Fitting a helical minibinder to an acidic protein surface

How do you grip a surface that mixes exposed hydrophobic side chains with many acidic ones? Covering hydrophobic groups releases water, but covering a carboxylate is costly unless something replaces its hydration. This is the problem posed by our target, a contact-dependent growth inhibition system immunity protein from Priestia. Every structure and effect here is a model's prediction, and none has been tested experimentally.

Target sequence: MLEEKMWLLIEEFEELSEFLGGYFHQDMEPLEEVWAEIVENANRKNTTLLLNDIDRFLNSNLSHIEKEEFIKENCDLYFPAINTTPLEWLIQMQIEFKKLLPSLKD

Starting binder, 79 residues: SSSFISIIRSFISRLIFRVQLKIHQLKARIKRYEQKIENADDDSDDGDDDREKRRELLRRLEELRIILIFLISILSSLS

Predicted complex (target, then binder):
């Protein structure tokens, strides 16, 4: 996709891009520790904002290829090593955050 | 020729994009460390373990801020 479109998407889905880049960077700890950090930092407000961005992103008019490219550009996970695709992985993250949400403080 | 100049400008544009993306991602990482430090301060003043953890978080935050300044300088040189 065009670089200018990537910046528009990063701005449009700011909570999602910050989540991906902030936790899944080239110096990240093992995934179990990354998830523990995510849960430690989570509250109802930030998780609701993230879930809203994920939902809007998944239901957007972006093509499958464009959605996969956005995730790969903003996330340093090597998805083949964890036997998943970028888009399948994000859908699983959405499920996990929905499970987490009822237990979170305001 | 203007063709070669156009190719060089396209390469520099792509490089600027990559540096800007790295800066964006680094700002997100810094924000997460800032949140962790703020949460630790609210939690407790208890014990040497908590103080050591806070010092390590501050050290890593400073490292990230130094890298950010460097990347911004590279971006300025490319622009």
């Amino acid at each position: 996709m065009l670089e200018e479109k990537m910046w528009l998407l990063i701005e449009e889905f700011e909570e999602l891009s910050e989540f991906l880049g902030g936790y899944f960077h080239q110096d990240m700890e093992p995934l179990e520790e990354v998830w523990a950090e995510i849960v430690e930092n989570a509250n109802r407000k930030n998780t609701t904002l993230l879930l809203n961005d994920i939902d809007r992103f998944l239901n957007s008019n972006l093509s499958h290829i464009e959605k996969e490219e956005f995730i790969k550009e903003n996330c340093d996970l090597y998805f083949p090593a964890i036997n998943t695709t970028p888009l399948e992985w994000l859908i699983q993250m959405q499920i996990e955050f929905k499970k987490l949400l009822p237990s979170l403080k305001d | 020729s203007s063709s070669f100049i156009s190719i060089i400008r396209s390469f520099i544009s792509r490089l600027i994009f990559r540096v800007q993306l790295k800066i964006h991602q680094l700002k997100a990482r810094i924000k997460r460390y800032e949140q962790k430090i703020e949460n630790a301060d609210d939690d407790s003043d208890d014990g040497d373990d908590d103080r050591e953890k806070r010092r390590e978080l501050l050290r890593r935050l400073e490292e990230l801020r130094i890298i950010l300044i460097f990347l911004i300088s590279i971006l300025s040189s490319l622009s």

The binder meets the target mainly through its first helix. Changes always refer to the binder, and each mutant is made from and compared with the current lead, initially the starting design.

1. Problem: How do Q20I, R29N and K36H affect the predicted favourability of binding? Solution: It falls sharply. In the first helix, I20 keeps the contact with target W7. N29 and H36 hydrogen-bond to target H25 and N41, but the former salt bridges to target D27 and E37 are gone. Weaker charge pairing may contribute, though no single change can be blamed.

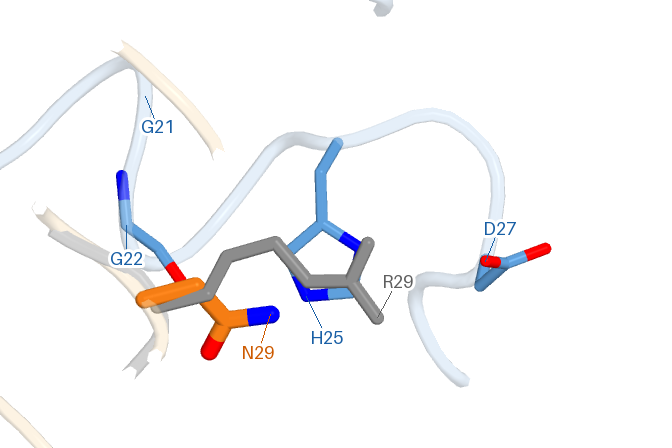
R29N beside target G21, G22, H25 and D27, with the old side chain gray, the new one orange and target residues blue. Throughout, dashed lines are the polar contacts of just the one model drawn; the description keeps to bonds found in a majority of the models.

2. Problem: True or false: R14N, F17I and H24S would boost predicted affinity. Solution: False; it goes down. Position 14 only grazes target E3 either way. I17 loses the ring's contact with target M6, while S24 gives up target I10 and a hydrogen bond to target S17. Smaller side chains plausibly cover this largely hydrophobic patch less well, and new salt bridges elsewhere do not compensate.

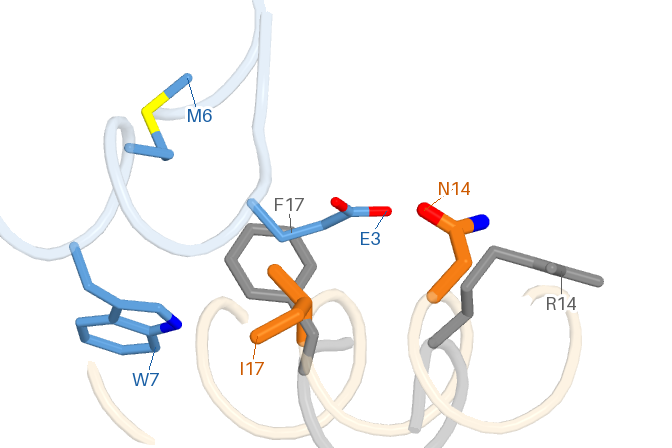
F17I and R14N near target E3, M6 and W7.

3. Problem: Is predicted binding gained or reduced with G47A? Solution: Gained, and this becomes the current lead. Position 47, in the second helix, has no steady target contact before or after. Elsewhere, binder R60 gains a salt bridge to target D27, while binder Q25 and K36 lose polar links. The contacts offer no clear explanation; alanine may stabilize the helix better than flexible glycine.

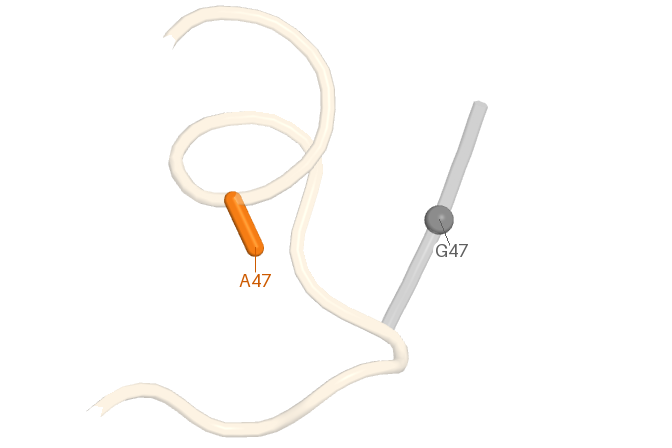
G47A, with the old binder laid onto the new pose and no target residue close enough to draw.

4. Problem: If you tried A28V, K36M and R60Q, what would you expect of binding? Solution: A predicted decline. V28 still lies against target E18, but neighbouring binder K31 loses its salt bridge to that glutamate. M36 abandons an already faint contact, and neutral Q60 cannot keep the salt bridge to target D27. Crowding at 28 and lost positive charge are both possible causes.

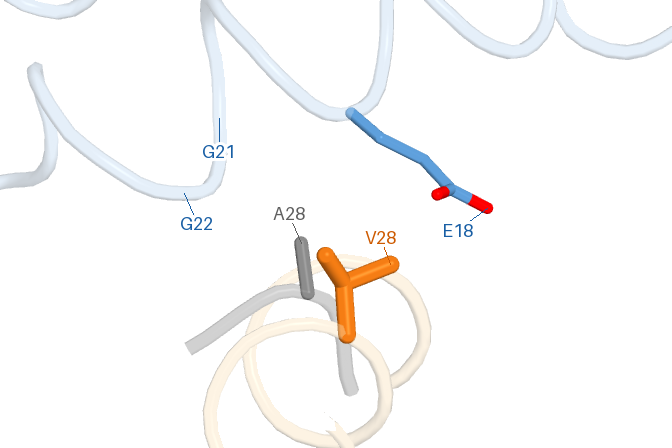
A28V beside target E18, G21 and G22.

5. Problem: True or false: the A28T, R29Q, R32W mutant is predicted to bind less tightly than the current lead. Solution: True. T28 keeps alanine's contact with target E18. Q29 trades the salt bridge with target D27 for a hydrogen bond to the backbone of target G21, and W32 spreads beyond target Y23 onto E18 and G22. Broader contact need not mean a better fit; the added bulk may suit this surface poorly.

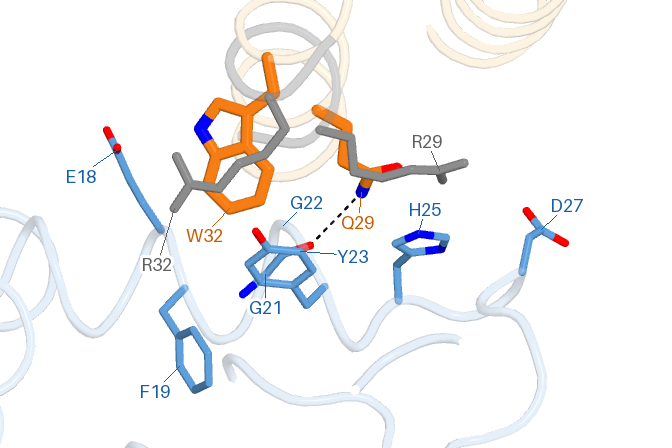
R29Q and R32W among target E18, G21, G22, Y23, H25 and D27.

6. Problem: What do L21M, H24T and Q25K do to the computed favourability of binding? Solution: It goes up, and all are carried forward. Leucine at 21 touched target W7; flexible methionine also reaches I10 and E73. K25 forms a salt bridge with target D76, which binder K22 relinquishes, and hydrogen-bonds to the backbone of target E73. T24 loses histidine's hydrogen bond to target S17. Lysine suits this acidic spot chemically, but the gain belongs to the set.

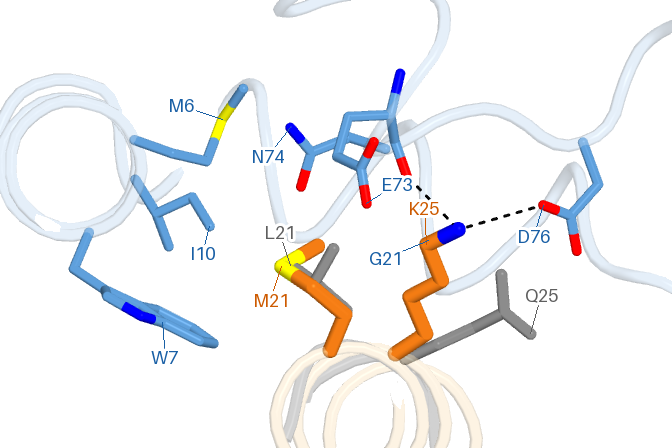
Q25K and L21M near target W7, I10, G21, E73, N74 and D76.

7. Problem: True or false: F17L would raise predicted affinity. Solution: False; it drops steeply. Phenylalanine lies against target E3, M6, W7 and E73. Leucine keeps E3 and W7 and picks up E4, but leaves M6 and E73. Since this change stands alone, we can infer that hydrophobicity is not enough here: the broad, flat ring probably supplies the right shape.

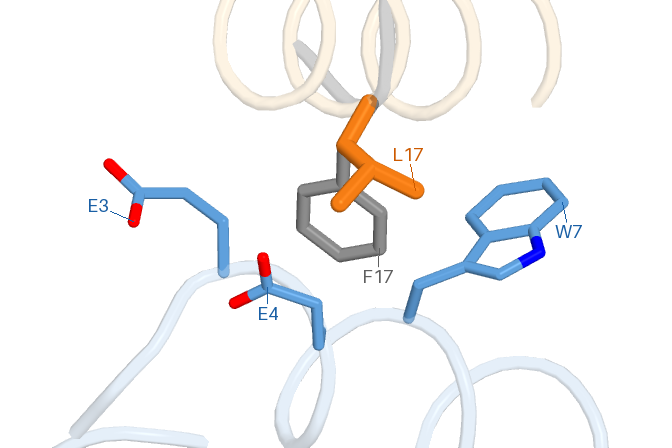
F17L near target E3, E4 and W7, with the old binder laid onto the new pose.

8. Problem: Do M21L, Q35F and D43G gain or reduce predicted binding? Solution: Neither; it is about the same, and the current lead stays. L21 lets go of target I10, F35 makes a new contact with target N41, and loop position 43 remains off the interface. Either methionine's extra reach matters little or the other changes offset its loss.

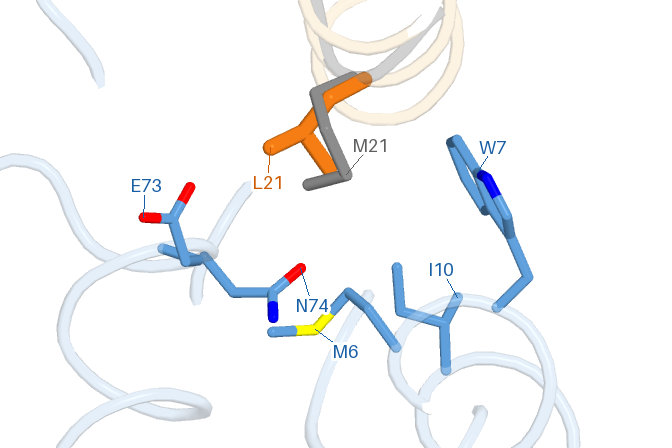
M21L beside target M6, W7, I10, E73 and N74.

9. Problem: What would you anticipate for binding with R14H? Solution: Essentially no predicted change. Arginine and histidine both merely brush target E3. A positive charge near a glutamate apparently adds little when the side chains never pair steadily.

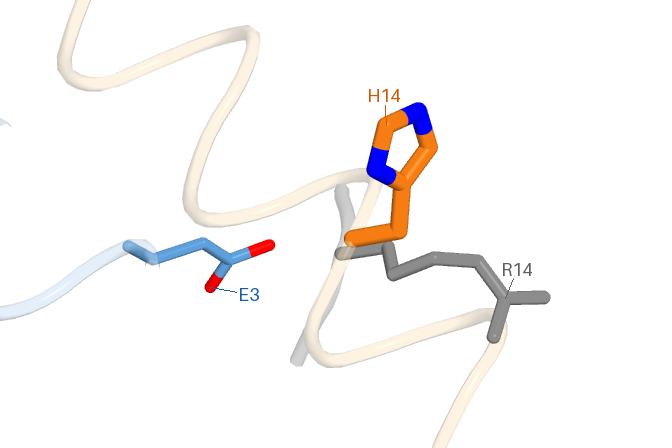
R14H near target E3.

10. Problem: True or false: the R29T mutant is expected to bind less tightly than the current lead. Solution: False; binding is roughly equal. Threonine loses arginine's salt bridge to target D27, but stays against target H25 and hydrogen-bonds to the backbone of target G21. Binder K53 now pairs with D27. So arginine seems replaceable, and its loss alone is unlikely to explain mutants 1 and 5.

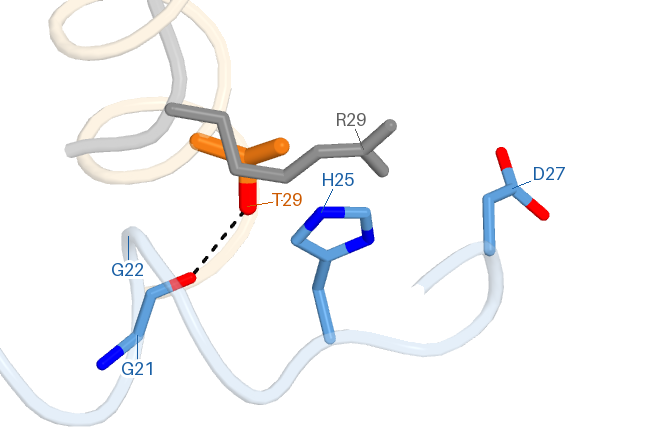
R29T beside target G21, G22, H25 and D27.

11. Problem: How does the predicted favourability of binding respond to R9Q, R32T and D50Y? Solution: It goes up, giving a new current lead. Positions 9 and 50 have no steady target contact before or after. T32 keeps arginine's contacts with target G22 and Y23 and adds a hydrogen bond from its backbone to target N41. Binder Q35 and K36 also settle against target N41 and E37. A shorter side chain may let the helix sit closer, although the distant changes could contribute too.

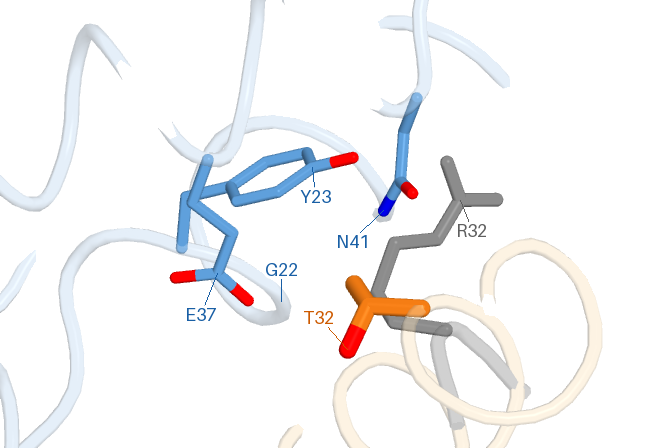
R32T near target G22, Y23, E37 and N41.

12. Problem: True or false: F17H, K31Y and N39L would improve predicted affinity. Solution: False; it falls a long way. H17 hydrogen-bonds to target W7 but no longer reaches M6 or E73. Y31 loses the salt bridge to target E18, and L39 loses the hydrogen bond to the backbone of target E40. A smaller, polar ring is probably a poor substitute for phenylalanine, though all these losses come together.

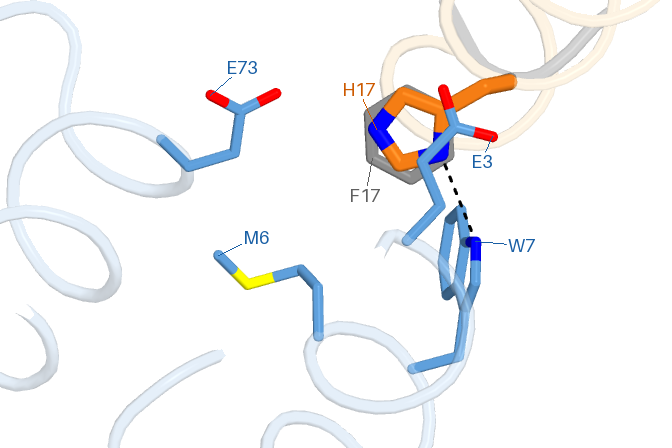
F17H near target E3, M6, W7 and E73.

13. Problem: With A28F, R29K and K31M, is modelled binding gained or reduced? Solution: Greatly reduced. F28 adds target S17 to alanine's contacts with E18 and G21. K29 preserves the salt bridge to target D27, whereas M31 touches target E18 without balancing its charge. We might suspect that unpaired acid, or a large ring wedged where a methyl group fitted.

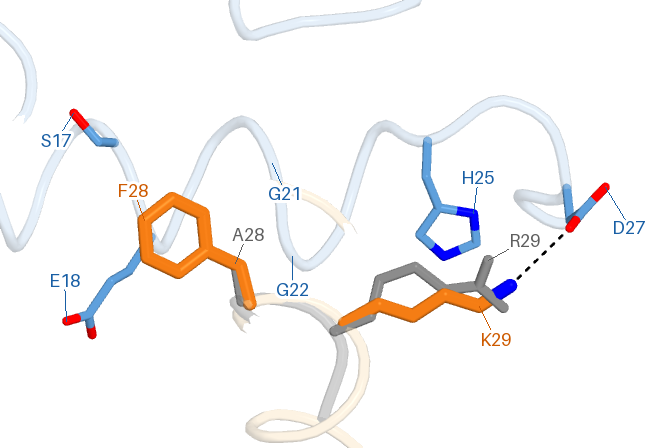
R29K and A28F among target S17, E18, G21, G22, H25 and D27.

14. Problem: If you made S6Q, M21L and A28L, how would you expect binding to fare? Solution: A large predicted decline. Position 6 stays away from the target, and L21 loses target I10, as it did without overall penalty in mutant 8. L28 loses contact with target G21, binder K31 parts from target E18, and binder T32 leaves target G22. This suggests that bulk at 28 pushes the helix away.

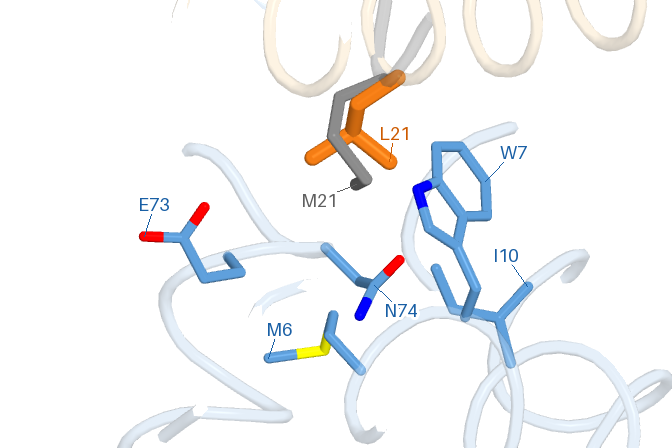
M21L beside target M6, W7, I10, E73 and N74.

15. Problem: True or false: the Q20V, T24V, K25L mutant is predicted to bind less tightly than the current lead. Solution: True. V20 retains target W7, and V24 firms up a faint contact with target I10. L25 still touches target N74, but cannot make lysine's salt bridge to D76 or its hydrogen bond to the E73 backbone. Placing hydrocarbon beside those oxygens is the likeliest cost.

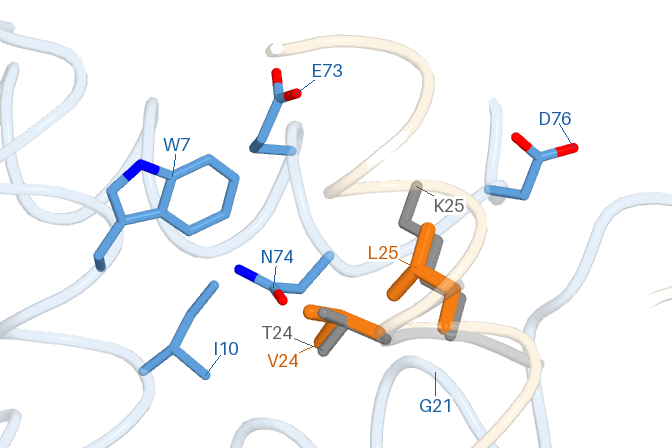
K25L and T24V near target W7, I10, G21, E73, N74 and D76.

16. Problem: How is the computed favourability of binding affected by T24K? Solution: It is essentially unaffected. Threonine only grazes target W7 and I10, while lysine lies against both and hydrogen-bonds to the side chain and backbone of target S17. The cost of ordering and partly dehydrating a long, charged side chain may cancel these gains.

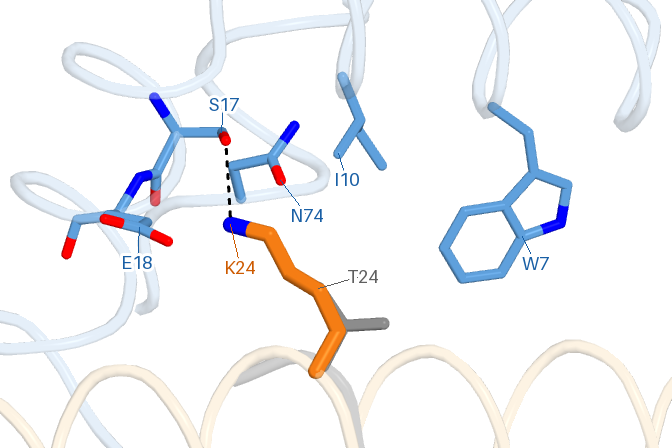
T24K among target W7, I10, S17, E18 and N74.

17. Problem: True or false: Q20E, M21L and T24H would boost predicted affinity. Solution: False; it stays level. E20 meets target W7 as glutamine did. L21 again releases target I10, while H24 contacts W7 and I10 and regains its hydrogen bond to target S17. With both 21 and 24 restored at no apparent cost, Q25K looks the likelier source of the gain in mutant 6.

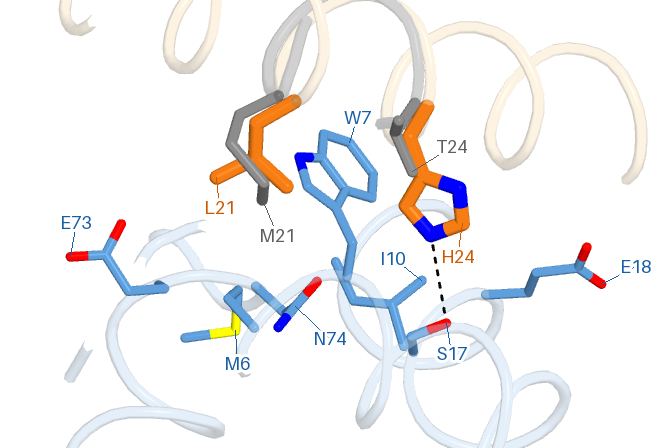
M21L and T24H near target W7, I10, S17, E73 and N74.

18. Problem: Is predicted binding gained or reduced with R14L, R29Y and R60L? Solution: Neither; it is roughly unchanged. L14 and L60 have no steady target contact, and Y29 rests only on target H25. Positions 29 and 60 both give up their salt bridges to target D27, suggesting that this loop aspartate contributes little net binding.

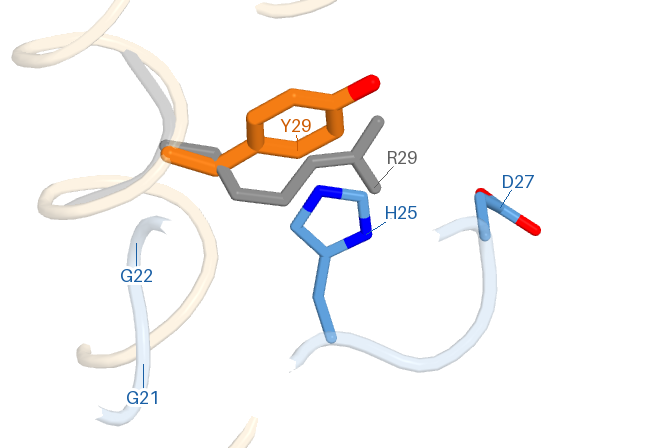
R29Y beside target G21, G22, H25 and D27.

The best design overall is mutant 11, which carries R9Q, L21M, H24T, Q25K, R32T, G47A and D50Y. It is predicted to bind far better than the starting design, and its interface is modelled with confidence.

Final sequence: SSSFISIIQSFISRLIFRVQMKITKLKARIKTYEQKIENADDDSDDADDYREKRRELLRRLEELRIILIFLISILSSLS

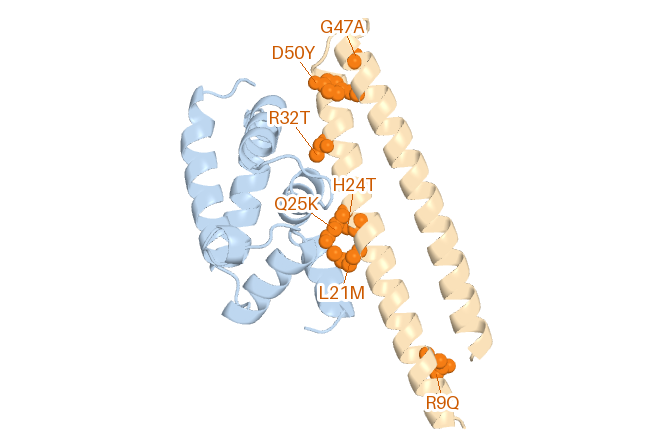
The final complex, with the target pale blue, the binder pale orange and side chains that differ from the start as orange spheres.

What, then, does this target want? The predictions favor phenylalanine at binder position 17, against target M6 and W7, with methionine or leucine beside it at 21. They favor lysine at 25, facing target D76 and the E73 backbone, and lysine at 31, paired with target E18. Compact residues appear to suit the stretch facing target G21 and G22: alanine at 28 and threonine at 32. The evidence for 25, 28, 31 and 32 comes only from combined changes, so it is less secure than that for 17. Away from the interface, alanine is preferred to glycine at 47.

Positions 14, 24 and 29 accept some variety, and pairing with target D27 appears optional. The predictions argue against replacing the ring at 17 with a smaller side chain, enlarging 28, or putting uncharged residues in place of the lysines at 25 and 31.